The target is an LEA type 2 family protein from Gammaproteobacteria.

Target sequence: MAHFIHRLIQLTALCALLSACAGITYHAEPPQISLNNLRLVDAQLFEQHYELTLRVQNTNDTPLYIKGLSYQLTINGTEFAHGVSQHAIDIAPYAEQFVTVSLISNTLGVIQQIQQVSQSNQQAVHFSLSGNISMGAINLATPLYSVPFRKEGAINLADLMPVKGTN

Starting nanobody, numbered sequentially along the chain: QVQLVESGGGLVQAGGSLRLSCVVSGSTFDFFLVGWYRQAPGKQRELVAAIFSGGITFYVDSVKGRFTISKDNAKKTVYLQMNSLKPEDTADYFCNLIEKKNLLASVWGQGTQVTVSS

Computed backbone of the complex, before any changes:
Amino acid sequence: MAHFIHRLIQLTALCALLSACAGITYHAEPPQISLNNLRLVDAQLFEQHYELTLRVQNTNDTPLYIKGLSYQLTINGTEFAHGVSQHAIDIAPYAEQFVTVSLISNTLGVIQQIQQVSQSNQQAVHFSLSGNISMGAINLATPLYSVPFRKEGAINLADLMPVKGTN
Amino acid sequence: QVQLVESGGGLVQAGGSLRLSCVVSGSTFDFFLVGWYRQAPGKQRELVAAIFSGGITFYVDSVKGRFTISKDNAKKTVYLQMNSLKPEDTADYFCNLIEKKNLLASVWGQGTQVTVSS
């Protein structure tokens, strides 16, 4: 009887310690990623090269150490371009950085986007930027974990159309 | 600032022809894409034809073989030659320009009216 109760108390204490450690080990929010600019750098016959400028924000009170990014830009549900970056990015607490990365698309993908817009009754262009962020620690070469990200937006073409003057 | 001015619209009988012009100012004419769009009364805007700066063109099925998009780099102008016009082609026609330096933004012109009578 006493031995069983003592072992039960020990097991309960161990479970409480494990729960406390698990609660302490995760406090950081993933970085916030948004599109800042997209420009054409080089146009080849069947392949288009772009520069994507990302705004990467750290909303935490601790620094973030980004070891790499993989990303895909989708427009109206169709892949427009994709790329990867292994450039290390260190972001101070509550700070941001603008990161320029490469994207590659093909000429057929651009033509398909034009066809999709022409067949739609929607007046907005929807985009999705998604991928994975390889996270690490200061002065460590090896990434520690990876987090997914997804940022969506729309450009309302009707807001950009000039208003035809009445008569 | 980049600005677009369309011209060349008007009233024409079915089977006739018009040439629309989109004059680009405030840029080096180093665009990614210029498109012609149209909007009929009560309808949503639709793409008609597009041209890339390298000269590749695109047309929607309803205008293939009748419309031709082209450019003149010296005049910084994009044209839409519209042949064999039909009453269904009646609309406001607008050009749109996307610059190579920022593909997330575009510039619209004010539009030019095309009316095709039967």
């Amino acid at each position: 009887m006493a031995h069983f109760i003592h072992r039960l108390i020990q097991l309960t204490a161990l479970c409480a310690l494990l729960s406390a450690c698990a609660g302490i080990t995760y406090h950081a929010e993933p970085p916030q990623i948004s599109l800042n600019n997209l420009r054409l750098v080089d146009a080849q016959l069947f392949e288009q090269h772009y520069e994507l400028t990302l705004r990467v924000q750290n909303t935490n009170d601790t620094p973030l150490y980004i070891k790499g990014l993989s990303y895909q830009l989708t427009i109206n549900g169709t892949e427009f371009a994709h790329g990867v970056s292994q450039h290390a990015i260190d972001i101070a607490p509550y700070a941001e950085q603008f990161v320029t990365v490469s994207l590659i698309s093909n000429t057929l993908g651009v033509i398909q986007q034009i066809q999709q817009v022409s067949q739609s009754n929607q007046q907005a262009v929807h985009f999705s930027l998604s991928g994975n962020i390889s996270m690490g620690a200061i002065n460590l070469a090896t990434p520690l974990y990876s987090v997914p990200f997804r940022k969506e937006g729309a450009i309302n073409l009707a807001d950009l159309m000039p208003v035809k003057g009445t008569n | 600032q980049v600005q677009l001015v369309e011209s060349g619209g008007g009233l024409v009988q079915a089977g006739g022809s018009l040439r629309l012009s989109c004059v680009v100012s405030g840029s080096t004419f180093d665009f990614f894409l210029v498109g012609w769009y149209r909007q009929a009364p009560g309808k949503q805007r639709e793409l008609v034809a597009a041209i890339f700066s390298g000269g590749i063109t695109f047309y929607v099925d309803s205008v293939k073989g009748r419309f031709t998009i082209s450019k003149d780099n010296a005049k910084k102008t994009v044209y839409l030659q519209m042949n064999s016009l039909k009453p269904e082609d009646t609309a406001d026609y607008f050009c749109n320009l996307i610059e190579k330096k920022n593909l997330l933004a575009s510039v619209w012109g004010q539009g030019t009216q095309v009316t095709v009578s039967s």

Structures and binding outcomes here are all computed predictions, not measurements.

What happens when the nanobody's CDR3 takes Asn102His and Leu104Asp together?

Prediction: The mutant is predicted to bind more weakly. Neither it nor the starting nanobody can be placed reliably on the target, so contacts offer no explanation. The start remains the working design.

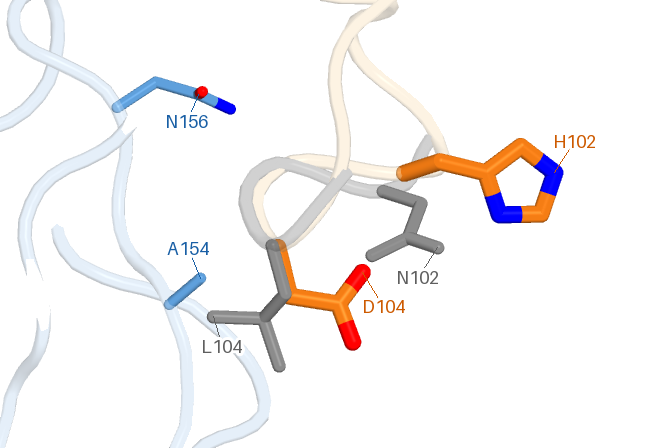
Asn102His and Leu104Asp near target Ala154 and Asn156, with the old binder overlaid on the new pose, old side chains in gray, new ones in orange and target residues in blue. The close-ups each come from a single predicted structure, whose polar contacts are dashed; the text follows the consensus of the predictions, so the two can differ.

What does Leu103Gly do in CDR3?

Prediction: Weaker binding is expected, and Leu103 stays. Glycine removes a hydrophobic side chain and loosens the backbone, but with both poses uncertain, neither effect can be blamed.

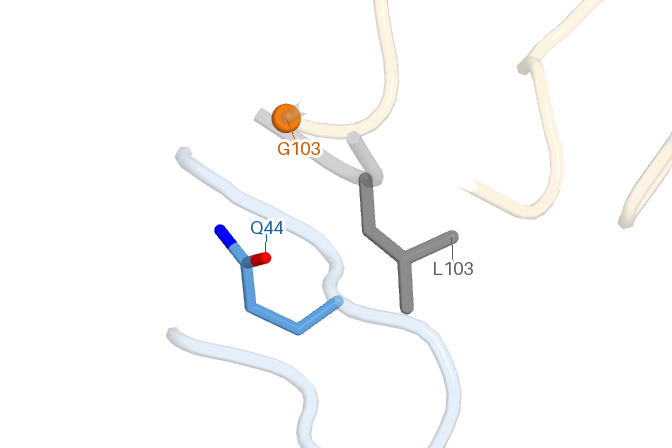
Leu103Gly near target Gln44, with the old binder overlaid on the new pose.

How does the neighboring replacement Leu104Val fare?

Prediction: This mutant is predicted to bind more weakly, so Leu104 is kept. Valine is hydrophobic too, though shorter and branched nearer the backbone. There is no dependable pose to show whether that matters.

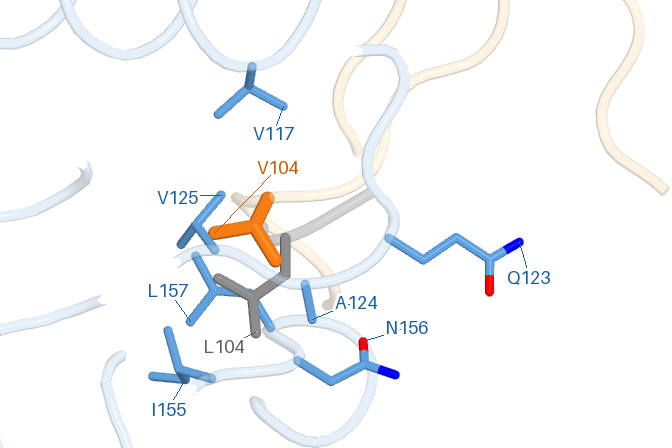
Leu104Val near target Val117, Val125, Ile155 and Leu157, with the old binder overlaid on the new pose.

What follows from Phe52Arg in CDR2?

Prediction: Modelled binding is weaker, and the replacement is dropped. A positive charge takes the place of an aromatic ring, but the complex is still too uncertain to interpret.

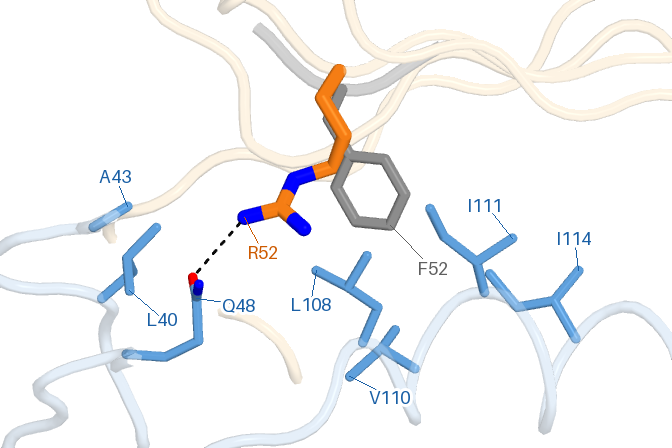
Phe52Arg with target Leu40, Val110, Ile111 and Ile114.

What is the effect of Lys100Ala in CDR3?

Prediction: The mutant is predicted to bind far more tightly and becomes the working design. A credible pose now emerges, in which Ala100 rests against target Leu40 and the two form a backbone-to-backbone hydrogen bond. Leu40 lies in a target strand, and a small nonpolar side chain probably lets the loop approach it more easily than a long, charged lysine does.

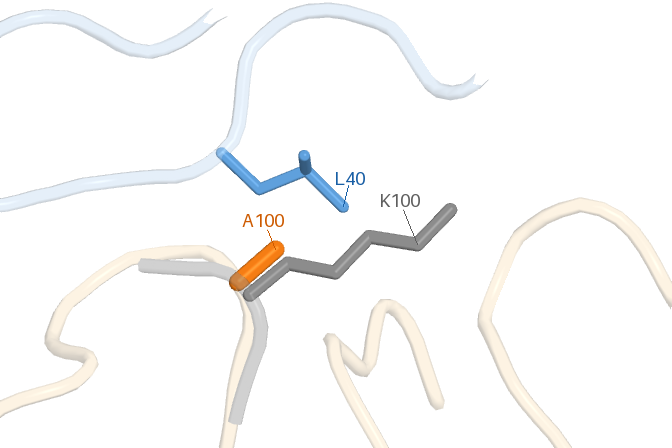
Lys100Ala beside target Leu40.

What about Phe31Tyr in CDR1?

Prediction: Binding is expected to stay about the same, and Phe31 is retained. Either ring only grazes target Leu40, so the added hydroxyl seems to have little to act on. Elsewhere, binder Trp108 gains a hydrogen bond to the backbone of target Leu160, without clear benefit.

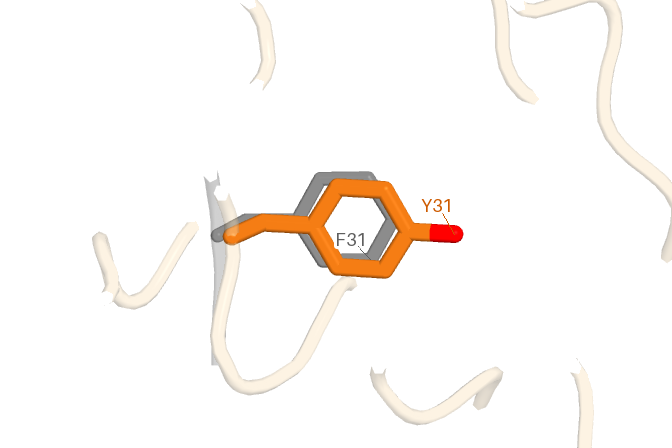
Phe31Tyr, with no target residue near enough to be drawn.

How does Gly54Trp in CDR2 compare?

Prediction: Tighter binding is predicted, and Trp54 joins the working design. Glycine only brushed target Ala43, whereas tryptophan lies against both Ala43 and Gln48. Binder Ile56 also reaches target Ile111, while binder Ala100 and Leu103 lose their packing with target Leu40. The broad ring plausibly covers enough vacant surface to outweigh those losses.

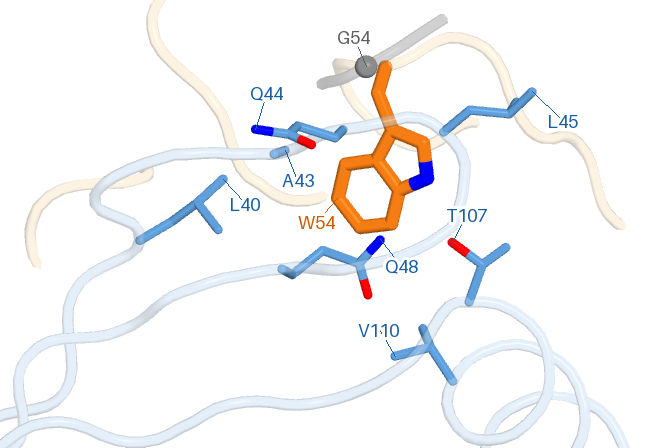
Gly54Trp among target Ala43, Leu45, Gln48 and Thr107.

What comes of pairing Phe52Leu in CDR2 with Leu103Ile in CDR3?

Prediction: This mutant is predicted to bind more tightly, and both replacements are carried forward. Leu52 keeps phenylalanine's contacts with Val110 and Ile114 on a target helix. Ile103 preserves the backbone hydrogen bond to target Leu38 and the packing with Leu38 and Tyr50, but trades target Arg39 for Phe80.

Binder Leu33, Leu47 and Trp54 also gain target Ile114, Ser118 and Leu45, respectively, while binder Ile56 leaves target Thr107. The hydrophobic surfaces may fit together better, but this mutant cannot show which replacement is responsible.

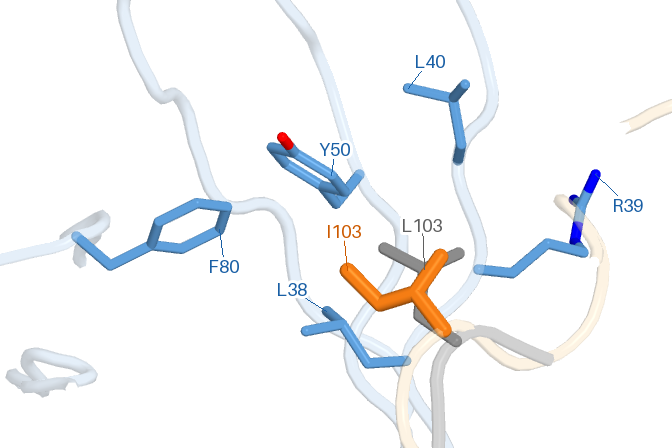
Leu103Ile with target Leu38, Arg39, Leu40, Tyr50 and Phe80.

What if CDR3 receives Ile103Leu along with Ser106Ile?

Prediction: Modelled binding hardly changes, so neither is adopted. Leu103 keeps the backbone bond to target Leu38 and exchanges target Phe80 for Arg39 and Leu40. Ile106 meets target Leu160, where serine had no consistent partner. Binder Ile56 regains target Thr107, and binder Asn102 loses its packing with target Asn37. These shifts may cancel, or each may matter little.

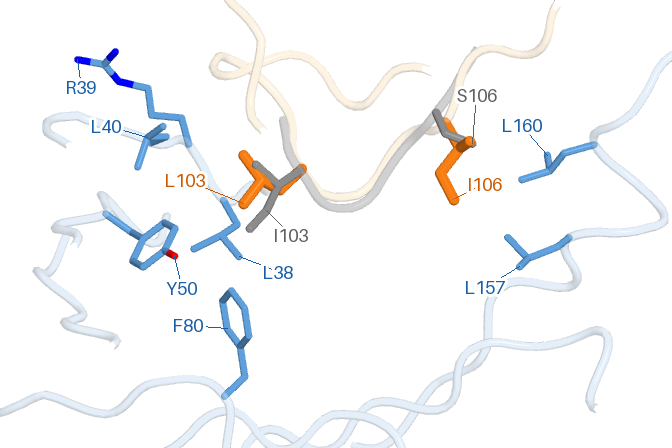
Ile103Leu and Ser106Ile with target Leu38, Tyr50, Phe80 and Leu160.

How do Leu33Ile in CDR1 and Ile103Phe in CDR3 fare together?

Prediction: Far weaker binding is expected, and the working design stands. The mutant has no reliable pose. Previously, binder Leu33 touched target Ile114, and binder Ile103 sat among target Leu38, Tyr50 and Phe80. Both replacements remain hydrophobic, so shape is the likely problem. The ring may be too bulky at 103, or the altered branching may disturb 33.

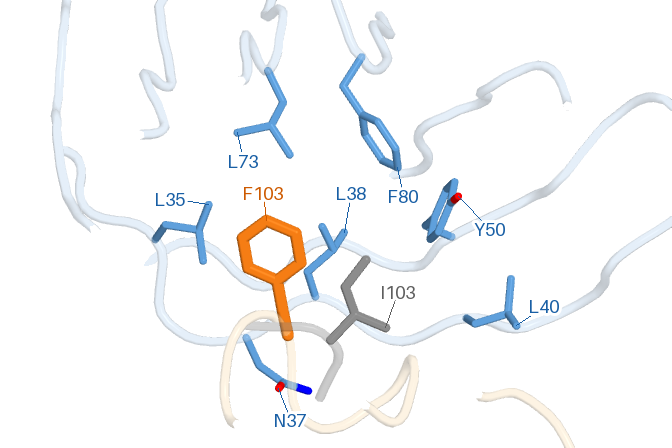
Ile103Phe, overlaid on the earlier design's pose, with target Leu38, Tyr50 and Phe80.

What does Ser106Ile do by itself in CDR3?

Prediction: The mutant is predicted to bind about as tightly as the working design, so Ser106 stays. Isoleucine now meets target Ile155, but an extra hydrophobic contact is evidently no guarantee of a gain. Since this replacement is also neutral when combined with Ile103Leu, leucine and isoleucine seem to serve similarly at 103. That points indirectly to Phe52Leu as the source of the earlier improvement.

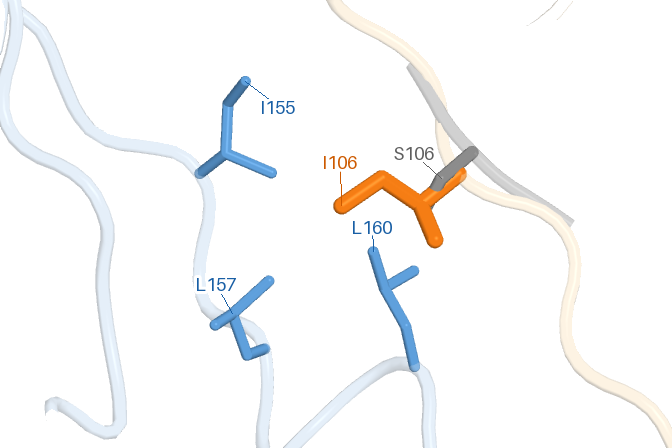
Ser106Ile with target Ile155, Leu157 and Leu160.

What happens with Leu104Gln in CDR3?

Prediction: Computed binding is far weaker, and Leu104 is retained. Leucine nestles against target Leu35 and Leu38, while the glutamine mutant cannot be placed with confidence. A polar amide probably suits this oily patch poorly. Valine also fared worse in the starting nanobody, which suggests that leucine's reach or shape matters as well.

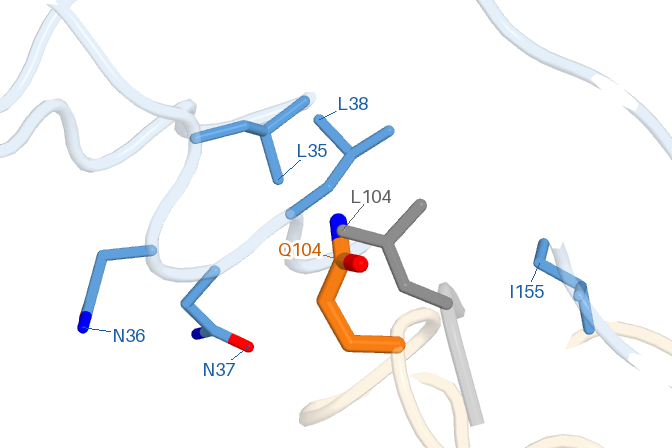
Leu104Gln, overlaid on the earlier design's pose, with target Leu35, Leu38 and Ile155.

What is the result of Phe58Trp in CDR2?

Prediction: No real change in binding is expected, and Phe58 remains. Both rings lie along target Ile114, Gln115 and Ser118, so phenylalanine seems large enough for this helix face. Binder Trp54, Ile56 and Trp108 pick up target Val110, Thr107 and Pro162, respectively, while binder Leu47 loses target Ser118.

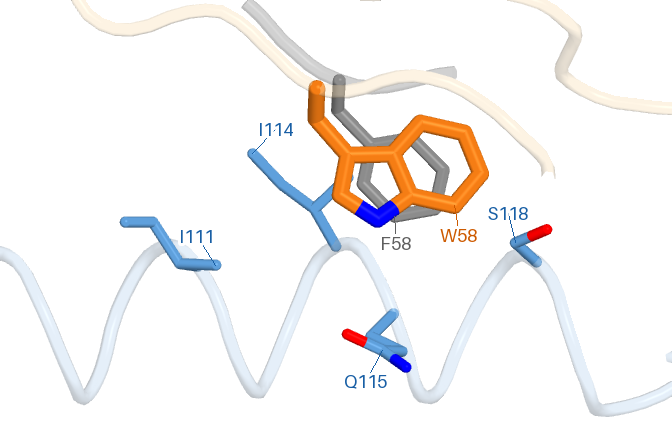
Phe58Trp with target Ile111, Ile114, Gln115 and Ser118.

How does Leu52Arg in CDR2 turn out?

Prediction: The mutant is predicted to bind far more weakly and is set aside. Leucine sits against target Val110 and Ile114, but arginine leaves no trustworthy pose. Burying a charge against these nonpolar side chains is probably costly, which also fits the result for Phe52Arg.

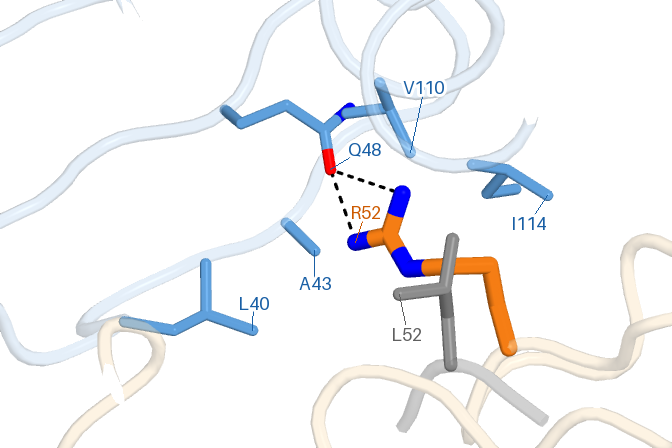
Leu52Arg with target Leu40, Val110 and Ile114.

What does Val107Ser change in CDR3?

Prediction: Modelled binding is much the same, and Val107 stays. Neither side chain makes lasting contact with the target, which likely explains why a polar residue is tolerated here.

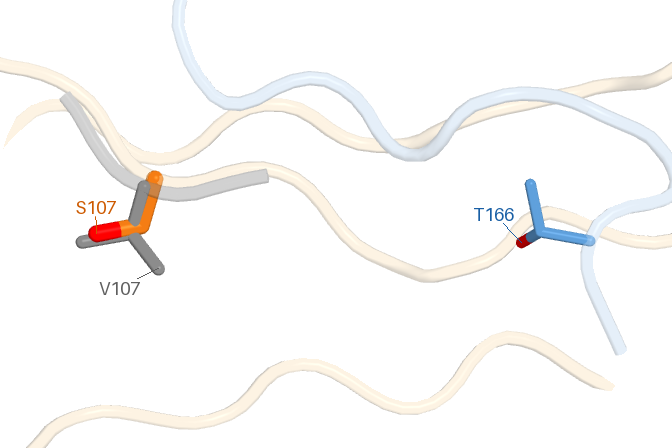
Val107Ser near target Thr166.

What about Ile56Val in CDR2?

Prediction: Binding is expected to be essentially unchanged, so Ile56 is kept. Valine maintains the contact with target Ile111 and adds target Thr107. Either branched hydrophobic residue appears adequate.

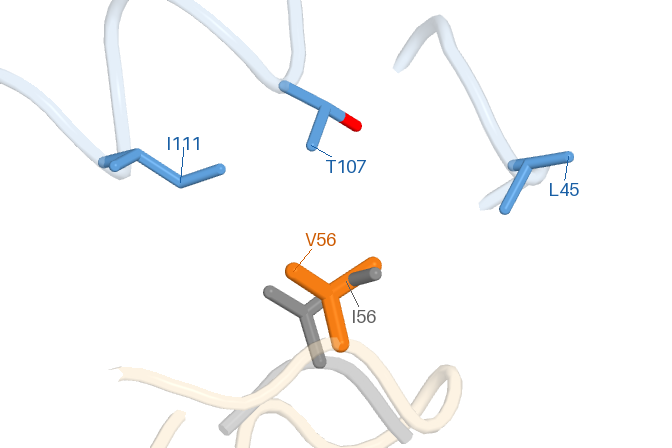
Ile56Val with target Leu45, Thr107 and Ile111.

The best design overall carries Phe52Leu, Gly54Trp, Lys100Ala and Leu103Ile. It has a confidently modelled interface and is predicted to bind far more tightly than the start.

Final sequence: QVQLVESGGGLVQAGGSLRLSCVVSGSTFDFFLVGWYRQAPGKQRELVAAILSWGITFYVDSVKGRFTISKDNAKKTVYLQMNSLKPEDTADYFCNLIEAKNILASVWGQGTQVTVSS

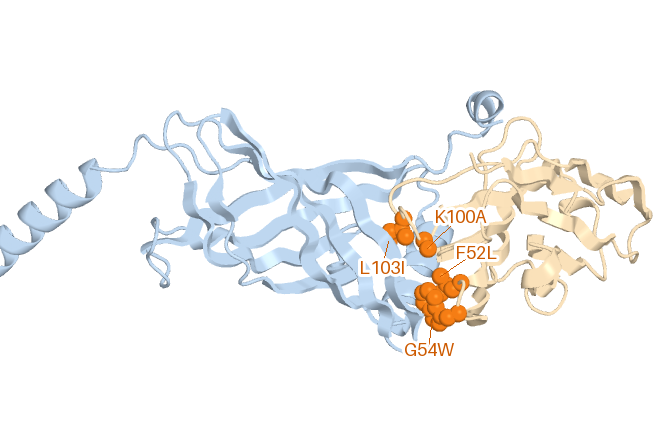
The whole final complex, with the target in pale blue, the binder in pale orange and side chains that differ from the start as orange spheres.

The predictions favor a binder whose CDR3 runs along the target's strand, with binder Ala100 and Ile103 forming backbone hydrogen bonds to target Leu40 and Leu38. That arrangement appears to suit a small residue at 100, isoleucine or leucine at 103, and leucine at 104 against target Leu35 and Leu38.

In CDR2, they favor leucine at 52 against target Val110 and Ile114, and tryptophan at 54, which in the final model covers target Ala43, Leu45 and Gln48 and hydrogen-bonds to Thr107. Isoleucine or valine at 56 and an aromatic ring at 58 follow the target helix. Binder Phe32 and Leu33 add hydrophobic contacts, and framework Arg45, Phe94 and Trp108 meet the target between Leu157 and Met161, although the individual contributions of these residues are untested.

The predictions argue against lysine at binder position 100, arginine at 52, glycine at 103, polar or shorter side chains at 104, and the combination of Leu33Ile with Ile103Phe. The replacements tried at 31, 106 and 107 make little predicted difference.